# Side-chain changes in a minibinder against a streptococcal Aha1-family protein

## Sequences and site

Target sequence: MKINIASKDQFYNLSIQYEVDENVDEVWQLIATNSGFAKWFPELKIEDRADQKVLVFEMADFREEMTVRSYSPQRQIAYDWAGATITFTIEEIARGSQLVFEERIPKHFGNEFSTPSKDMAGWLVQNECLSHLLNGEKLPEVKKLQQKWESYVQSHIGDGN

Starting binder: MRRRVRLRALFAEPLNDEDGPDAIYRLYLEVRDEDGRIFYKTVEHKGFFNYEFILGREVEYNE

Structure prediction before any mutation:
């Protein structure tokens, strides 16, 4: 994975770029459909409303709806994420697909338990899991990866110390 | 009744020997309402799970 973290004004911008063997349709089915979400982020689903789509986080009796900002099959999905914005872009390449993830996150994101570095690290974990799934590999140990990626992000933006 | 709450995952207990999408966990959640009152819930969760996305997550609670 190629990782870039930039800081500008009141935002951090995380970019994660990687190539996978699966074609753009297969990538789209995993990242942007409900059957796909069940494999890598089962709390999430997309629901239709009269004039837009929403991303739903749901866990038992707990529910939050977030606006879907872009939904272009096989090309791009983007949505609100608790004050940040998430974007996945898919490009066809000679042998499979290139996946580009972006998170634009406010520096004041979160609360006493959640920080920009923790949220960016969480998405690094999710993208590593997506890469494993799209290459037919076993899912990694999430807690170990979260600790690794938190240290990585904190070393680049300095909010951990 | 719907109300805004803040979730915090405290612990996840595996309930089967499966990995990936077929794994089942019992999650232990701390729930804090807008008045600062705290209560606890357990939920069963199927599939992949990352604690980070439920550490301090603000959601609607429909009891």
């Amino acid at each position: 994975m190629k990782i870039n973290i930039a800081s500008k004004d009141q935002f951090y911008n995380l970019s994660i770029q990687y190539e996978v063997d699966e074609n753009v349709d297969e990538v789209w089915q995993l990242i942007a459909t409900n059957s796909g979400f069940a494999k890598w982020f089962p709390e999430l689903k997309i629901e239709d409303r009269a004039d837009q789509k929403v991303l739903v986080f749901e866990m038992a009796d707990f529910r939050e709806e977030m606006t879907v900002r872009s939904y272009s099959p096989q090309r791009q999905i983007a949505y609100d994420w608790a004050g940040a914005t998430i974007t996945f872009t898919i490009e066809e390449i000679a042998r499979g697909s290139q996946l580009v993830f972006e998170e634009r996150i406010p520096k004041h994101f979160g609360n006493e338990f959640s920080t920009p570095s923790k949220d960016m690290a969480g998405w690094l974990v999710q993208n590593e899991c997506l890469s494993h799934l799209l290459n037919g590999e076993k899912l990694p140990e999430v807690k170990k990866l979260q600790q690794k990626w938190e240290s990585y992000v904190q070393s680049h933006i300095g909010d951990g110390n | 009744m719907r109300r805004r709450v803040r979730l915090r995952a405290l612990f996840a207990e595996p309930l089967n020997d499966e990995d990936g999408p077929d794994a089942i966990y019992r999650l232990y959640l701390e729930v804090r309402d807008e008045d600062g009152r705290i209560f606890y819930k357990t939920v069963e969760h199927k599939g992949f799970f990352n604690y980070e996305f439920i550490l301090g997550r603000e959601v609607e609670y429909n009891e």

The target was an Activator of Hsp90 ATPase 1 family protein from Streptococcus ferus, or possibly one domain of it. The 63-residue binder met the target strand residues F57, M59 and F62 with its own strands, and strand 4 made backbone hydrogen bonds to target D61 and R63. A binder loop, residues 48–55, reached target F41, W81 and the helix bearing G122, W123 and Q126.

All structures and effects on binding described here came from computation, not from experiment. Each variant was compared with the parent, the best design up to that point.

## The helix-facing loop and strand 4

The binder change E52->W was predicted to be deleterious. This loop glutamate had lain against target K118 and Q146, close to the acidic D119 and E150. Tryptophan removed the like-charge pairing but kept only the Q146 contact. The glutamate's fit beside the lysine may have been worth more than relief from repulsion.

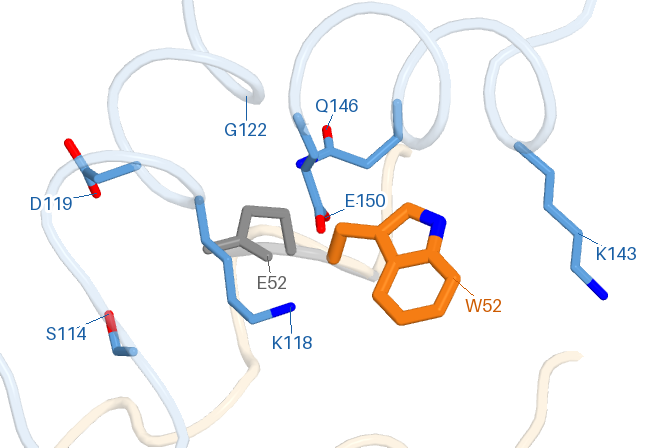
Binder E52->W near target K118, D119, Q146 and E150, with the old side chain gray, the new one orange and target residues blue. Throughout, dashed lines are the polar contacts of just the one model drawn; some don't hold up in repeat predictions, and the text doesn't count them.

With F53->Y in the same loop, predicted affinity was much lower. Phenylalanine had occupied a pocket formed by target F41, W81, G122, W123 and Q126. Tyrosine retained F41 and W81 and reached F57, but lost the helix residues. The added hydroxyl probably made the rigid ring too long or too polar for this largely nonpolar space.

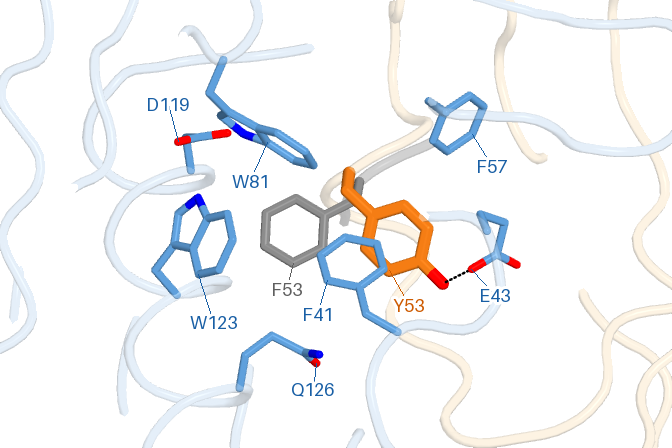
Binder F53->Y among target F41, F57, W81, W123 and Q126.

E60->H, in binder strand 4, was predicted to impair binding. Both residues hydrogen-bonded to target R63 through the backbone, so the contacts offered no clear explanation. Losing a negative charge near that arginine may have contributed, although no salt bridge had been modelled.

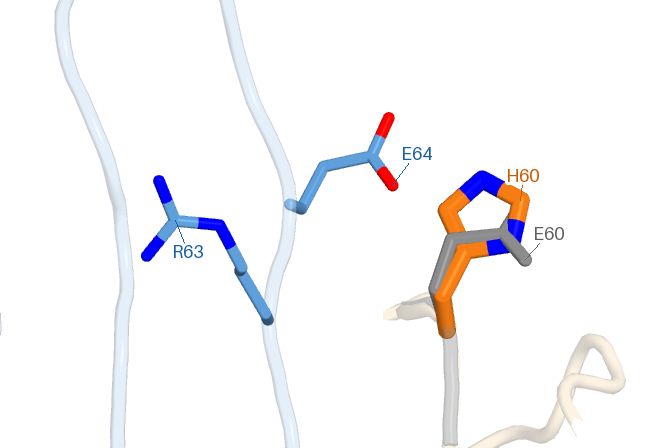
Binder E60->H beside target R63 and E64.

A large predicted loss followed V59->I, at the adjacent binder position. Valine had rested on target F57, F62 and E64, and isoleucine kept these while adding R63. Elsewhere, binder L27 lost target M59. An extra methyl group may have been enough to disturb closely fitted strands, despite the added contact.

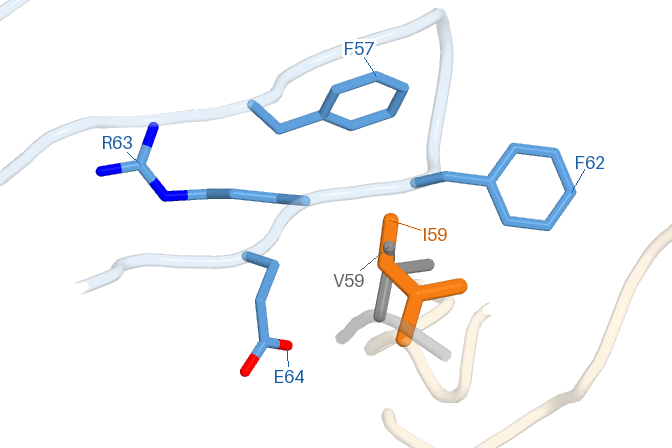
Binder V59->I with target F57, F62, R63 and E64.

The binder loop variant N50->R was much less likely to bind, by the model. Asparagine had touched target V142, whereas arginine lay against Q126 and hydrogen-bonded to it. Binder H45 also lost target P42, and binder V59 lost target F57. Accommodating the long side chain may have cost more than the hydrogen bond returned.

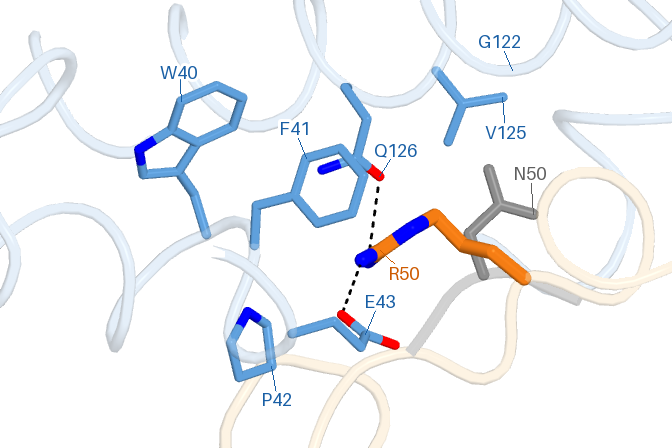
Binder N50->R near target P42, G122, V125 and Q126.

Y61->K, in binder strand 4, was predicted to be strongly deleterious. Tyrosine had covered target D61 and F62. Lysine formed a salt bridge with that aspartate and still touched the phenylalanine, but binder L29 no longer reached it. An exposed ion pair was probably a poor substitute for a broad ring beside this hydrophobic patch.

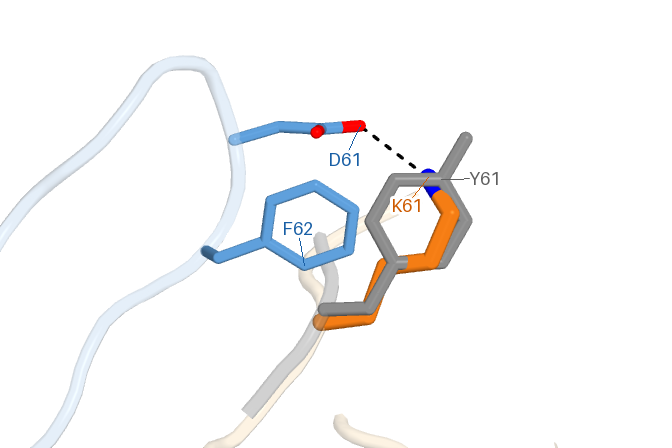
Binder Y61->K against target D61 and F62.

Predicted affinity fell with E58->M, also in strand 4. The binder glutamate had only grazed target E64 and N111, and methionine grazed E64 alone. Binder R57 lost target W81 as well, but the marginal contacts of position 58 itself did little to explain the result.

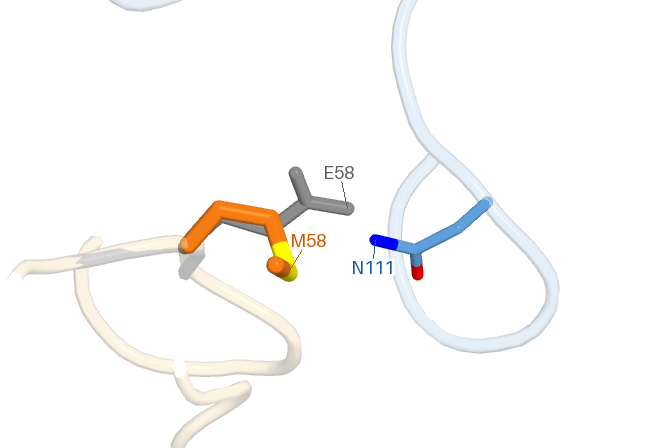
Binder E58->M near target N111.

## Strand 3 and the entry to strand 4

H45->V, in binder strand 3, gave a predicted loss. Histidine had lain on the target loop residues P42 and E43, whereas valine touched M59 instead. Binder F49 gained contacts with target E43 and M59. The larger, polar imidazole presumably suited this partly charged rim better than a short aliphatic group.

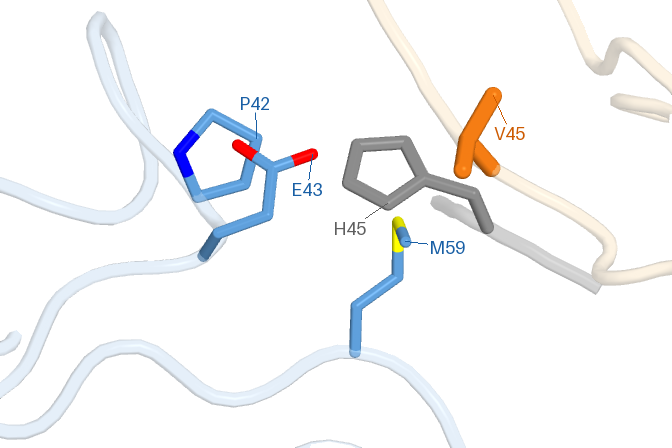
Binder H45->V with target P42, E43 and M59.

The change G56->Y, at the start of binder strand 4, was predicted to impair binding severely. Glycine had made a backbone hydrogen bond to target N111. Tyrosine bonded to target S114 instead and leaned on F113 and S114, while the salt bridge from binder R4 to target E64 disappeared. Glycine may have allowed a close approach or backbone conformation that a bulky residue could not.

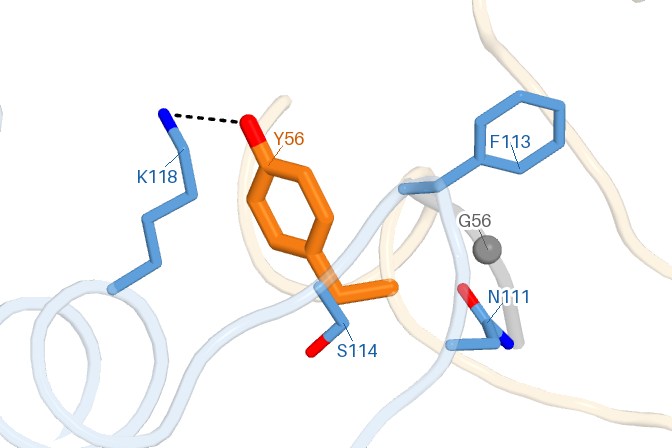
Binder G56->Y beside target N111, F113, S114 and K118.

## The aromatic pocket and its rim

Binder F53->E was far less likely to bind, by the model. No reliable bound arrangement was obtained, so new contacts could not be assigned. Burying a carboxylate among target F41, W81 and W123, where the phenyl ring had been, would be expected to carry a heavy desolvation cost.

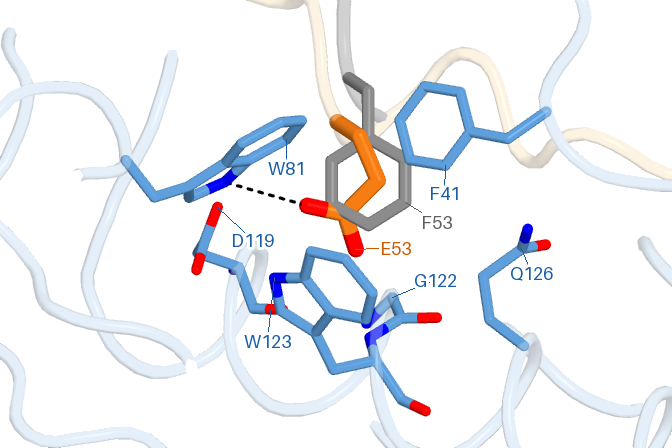
Binder F53->E with target F41, W81, G122 and W123.

For F53->L, predicted affinity was much lower. Leucine touched all the target residues that phenylalanine had, plus D119, although binder F48 lost target V142. Hydrophobicity alone was therefore insufficient. The short, branched side chain may have filled the pocket poorly, a difference that contact identities would not reveal.

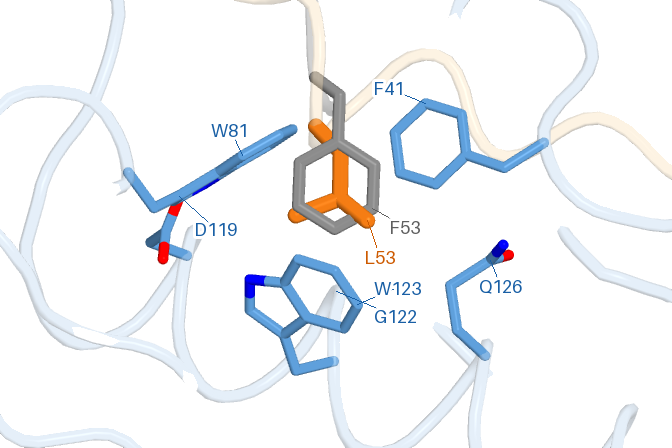
Binder F53->L among target F41, W81, D119, G122, W123 and Q126.

Shortening the neighboring binder residue, E52->D, produced a large predicted loss. Aspartate kept target Q146 and remained near the like-charged E150, but no longer reached K118. Tryptophan had also lost that lysine, suggesting that the reach of glutamate mattered. Aspartate gave up the contact while retaining some repulsion.

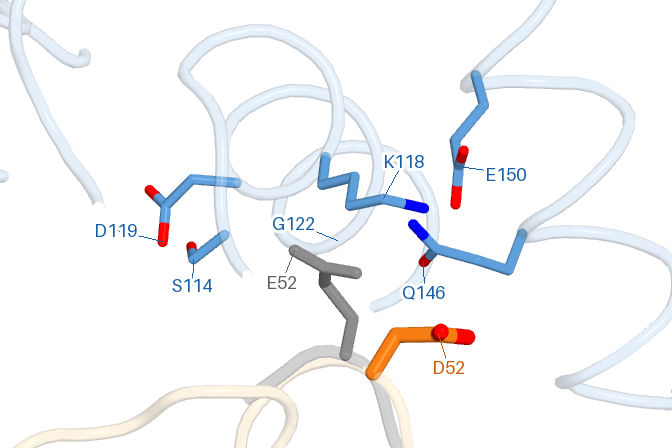
Binder E52->D near target K118, D119, Q146 and E150.

## Strands 1 and 4 and the pocket

V5->M, in binder strand 1, was predicted to be highly deleterious. Valine had packed against target F62, whereas methionine found no stable partner. The flanking binder residues R4 and R6 lost their salt bridges to target E64 and E112, respectively. A compact, β-branched residue probably held this strand in place better than a long, flexible one.

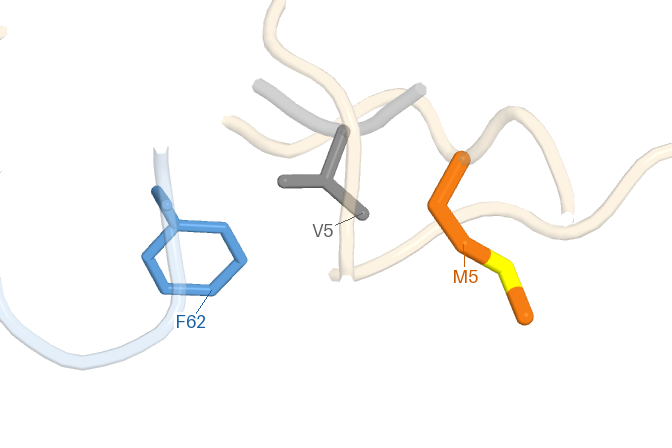
Binder V5->M beside target F62.

The binder variant E58->N was less likely to bind, by the model. Like methionine, asparagine kept only a faint contact with target E64. That residue exchanged its salt bridge with binder R4 for one with binder R57, and lost contact with binder V59. Both replacements removed a charge, so E58 may have helped indirectly by organizing nearby side chains.

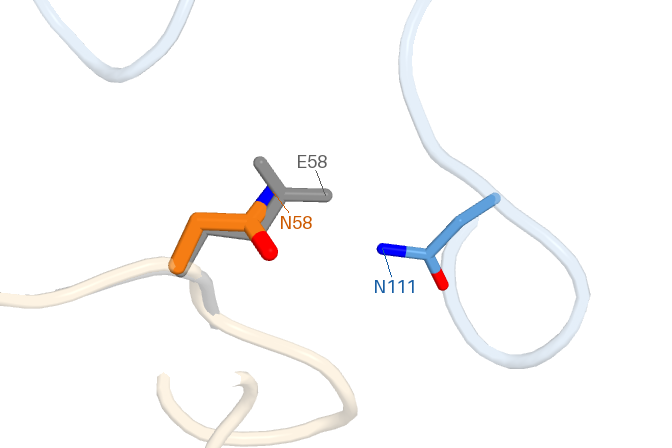
Binder E58->N near target N111.

F53->M was predicted to improve binding. Methionine contacted the same target residues as phenylalanine: F41, W81, G122, W123 and Q126. Binder N50 gained a hydrogen bond to the backbone of target G122, while binder R6 and P21 gained packing against target E112 and K39, respectively. An unbranched, flexible thioether may have followed the aromatic walls better than either ring or leucine, without the charge of glutamate. This variant became the parent.

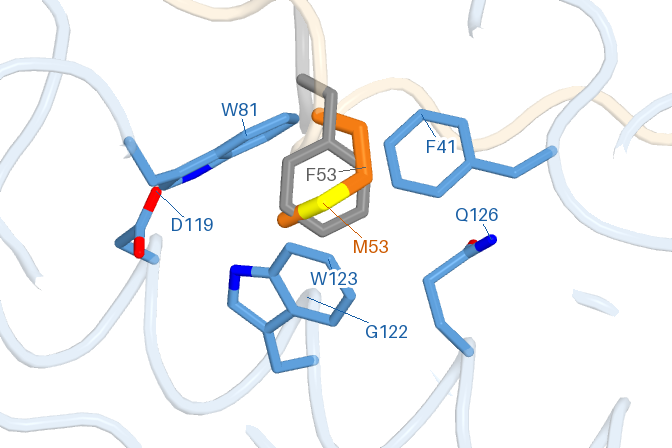
Binder F53->M among target F41, W81, G122, W123 and Q126.

## The periphery, the F62 patch and the helical face

On the M53 parent, D19->G was predicted to be neutral. The binder loop aspartate had only brushed target K138, and glycine made no persistent contact. This peripheral charge apparently contributed little, and the change was not carried forward.

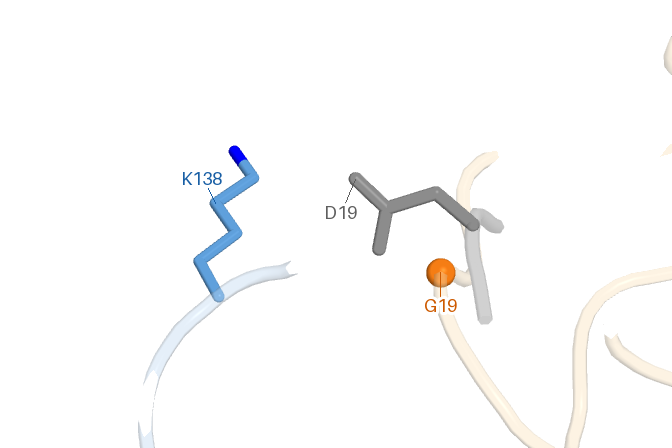
Binder D19->G near target K138.

A large predicted loss came with V31->N, in binder strand 2. Valine had belonged to the nonpolar cluster around target F62, and with asparagine the model could not place the binder reliably. A polar amide probably suited that cluster badly and may also have weakened the strand.

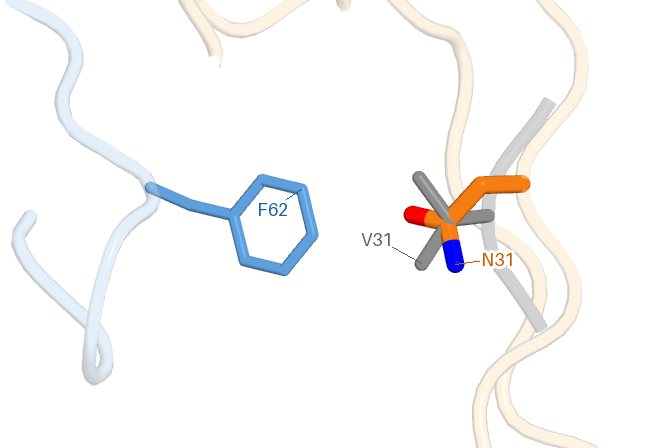
Binder V31->N beside target F62.

L7->V, in binder strand 1, was predicted to impair binding greatly. Valine still touched target F62, as leucine had, but binder V43, F48 and L55 lost target M59, Q126 and S114, respectively. The smaller residue may have left the cluster underfilled and shifted the binder across the site.

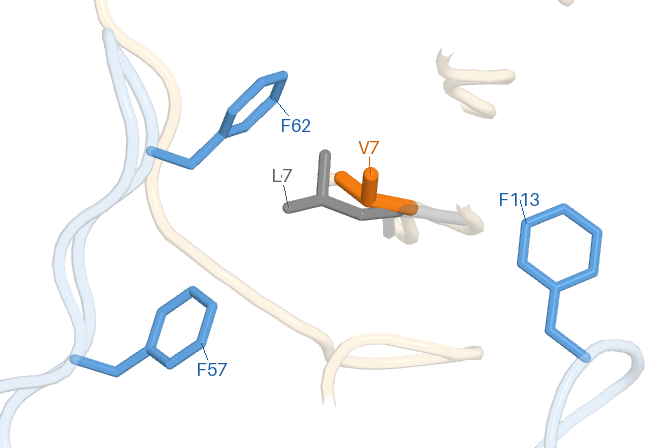
Binder L7->V with target F57, F62 and F113.

The binder loop change F48->I was predicted to be beneficial. In the parent, phenylalanine had contacted target W40, Q126, C129 and V142, whereas isoleucine touched only C129 and L139. However, binder E52 gained a hydrogen bond to the backbone of target G122 and packing against E150, and binder R57 reached target M66. The smaller side chain may have let the loop settle closer to the helices. The change was retained alongside M53.

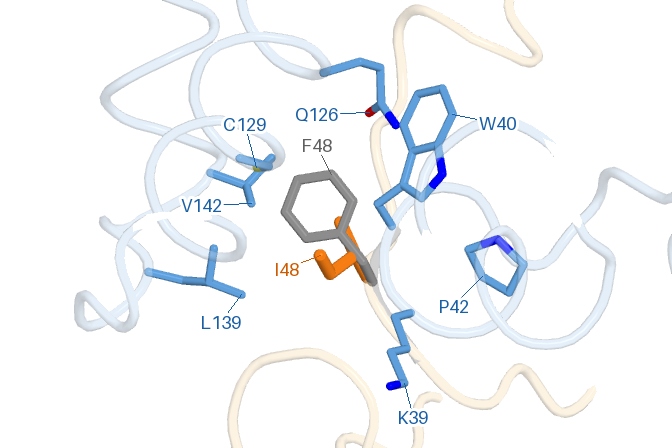
Binder F48->I near target W40, Q126, C129, L139 and V142.

## The resulting design

The best design combined F53->M and F48->I. Its predicted affinity was much higher than that of the starting binder, and its interface was modelled with confidence.

Final binder: MRRRVRLRALFAEPLNDEDGPDAIYRLYLEVRDEDGRIFYKTVEHKGIFNYEMILGREVEYNE

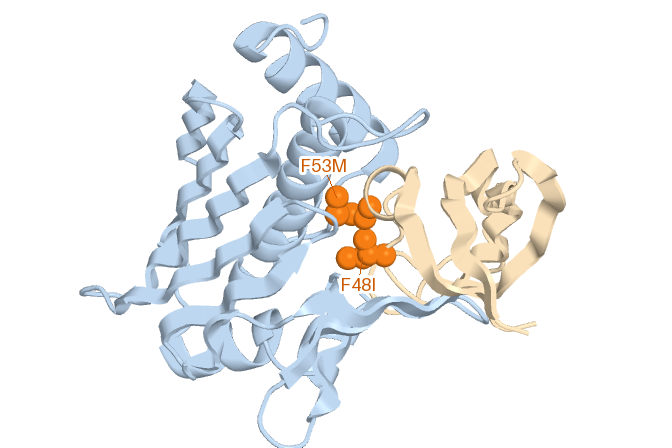
The final complex, with the target pale blue, the binder pale orange and the changed side chains, I48 and M53, as orange spheres.

## What the target wants from a binder

The predictions favor two closely fitted nonpolar regions. Around target F62, they favor valine at binder positions 5, 31 and 59, leucine at 7 and tyrosine at 61. In the pocket of target F41, W81 and W123, they favor methionine at binder position 53, with phenylalanine next. Beside target C129 and L139, isoleucine is preferred to phenylalanine at binder position 48, at least with M53 present.

Around these regions, the model favors binder N50 and E52, which hydrogen-bond to the backbone of target G122 in the final design, H45 at the rim, and glycine at 56. The backbone pairing of strand 4 with target D61 and R63 persists in that design, with glutamate preferred at binder positions 58 and 60. Binder position 19 appears tolerant.

The predictions disfavor polar or charged groups in either nonpolar region, bulky replacements at binder positions 50, 52 and 56, and even small size changes around target F62. An added contact, hydrogen bond or salt bridge is not in itself a predicted gain: shape, and its effect on the rest of the interface, appears to matter more.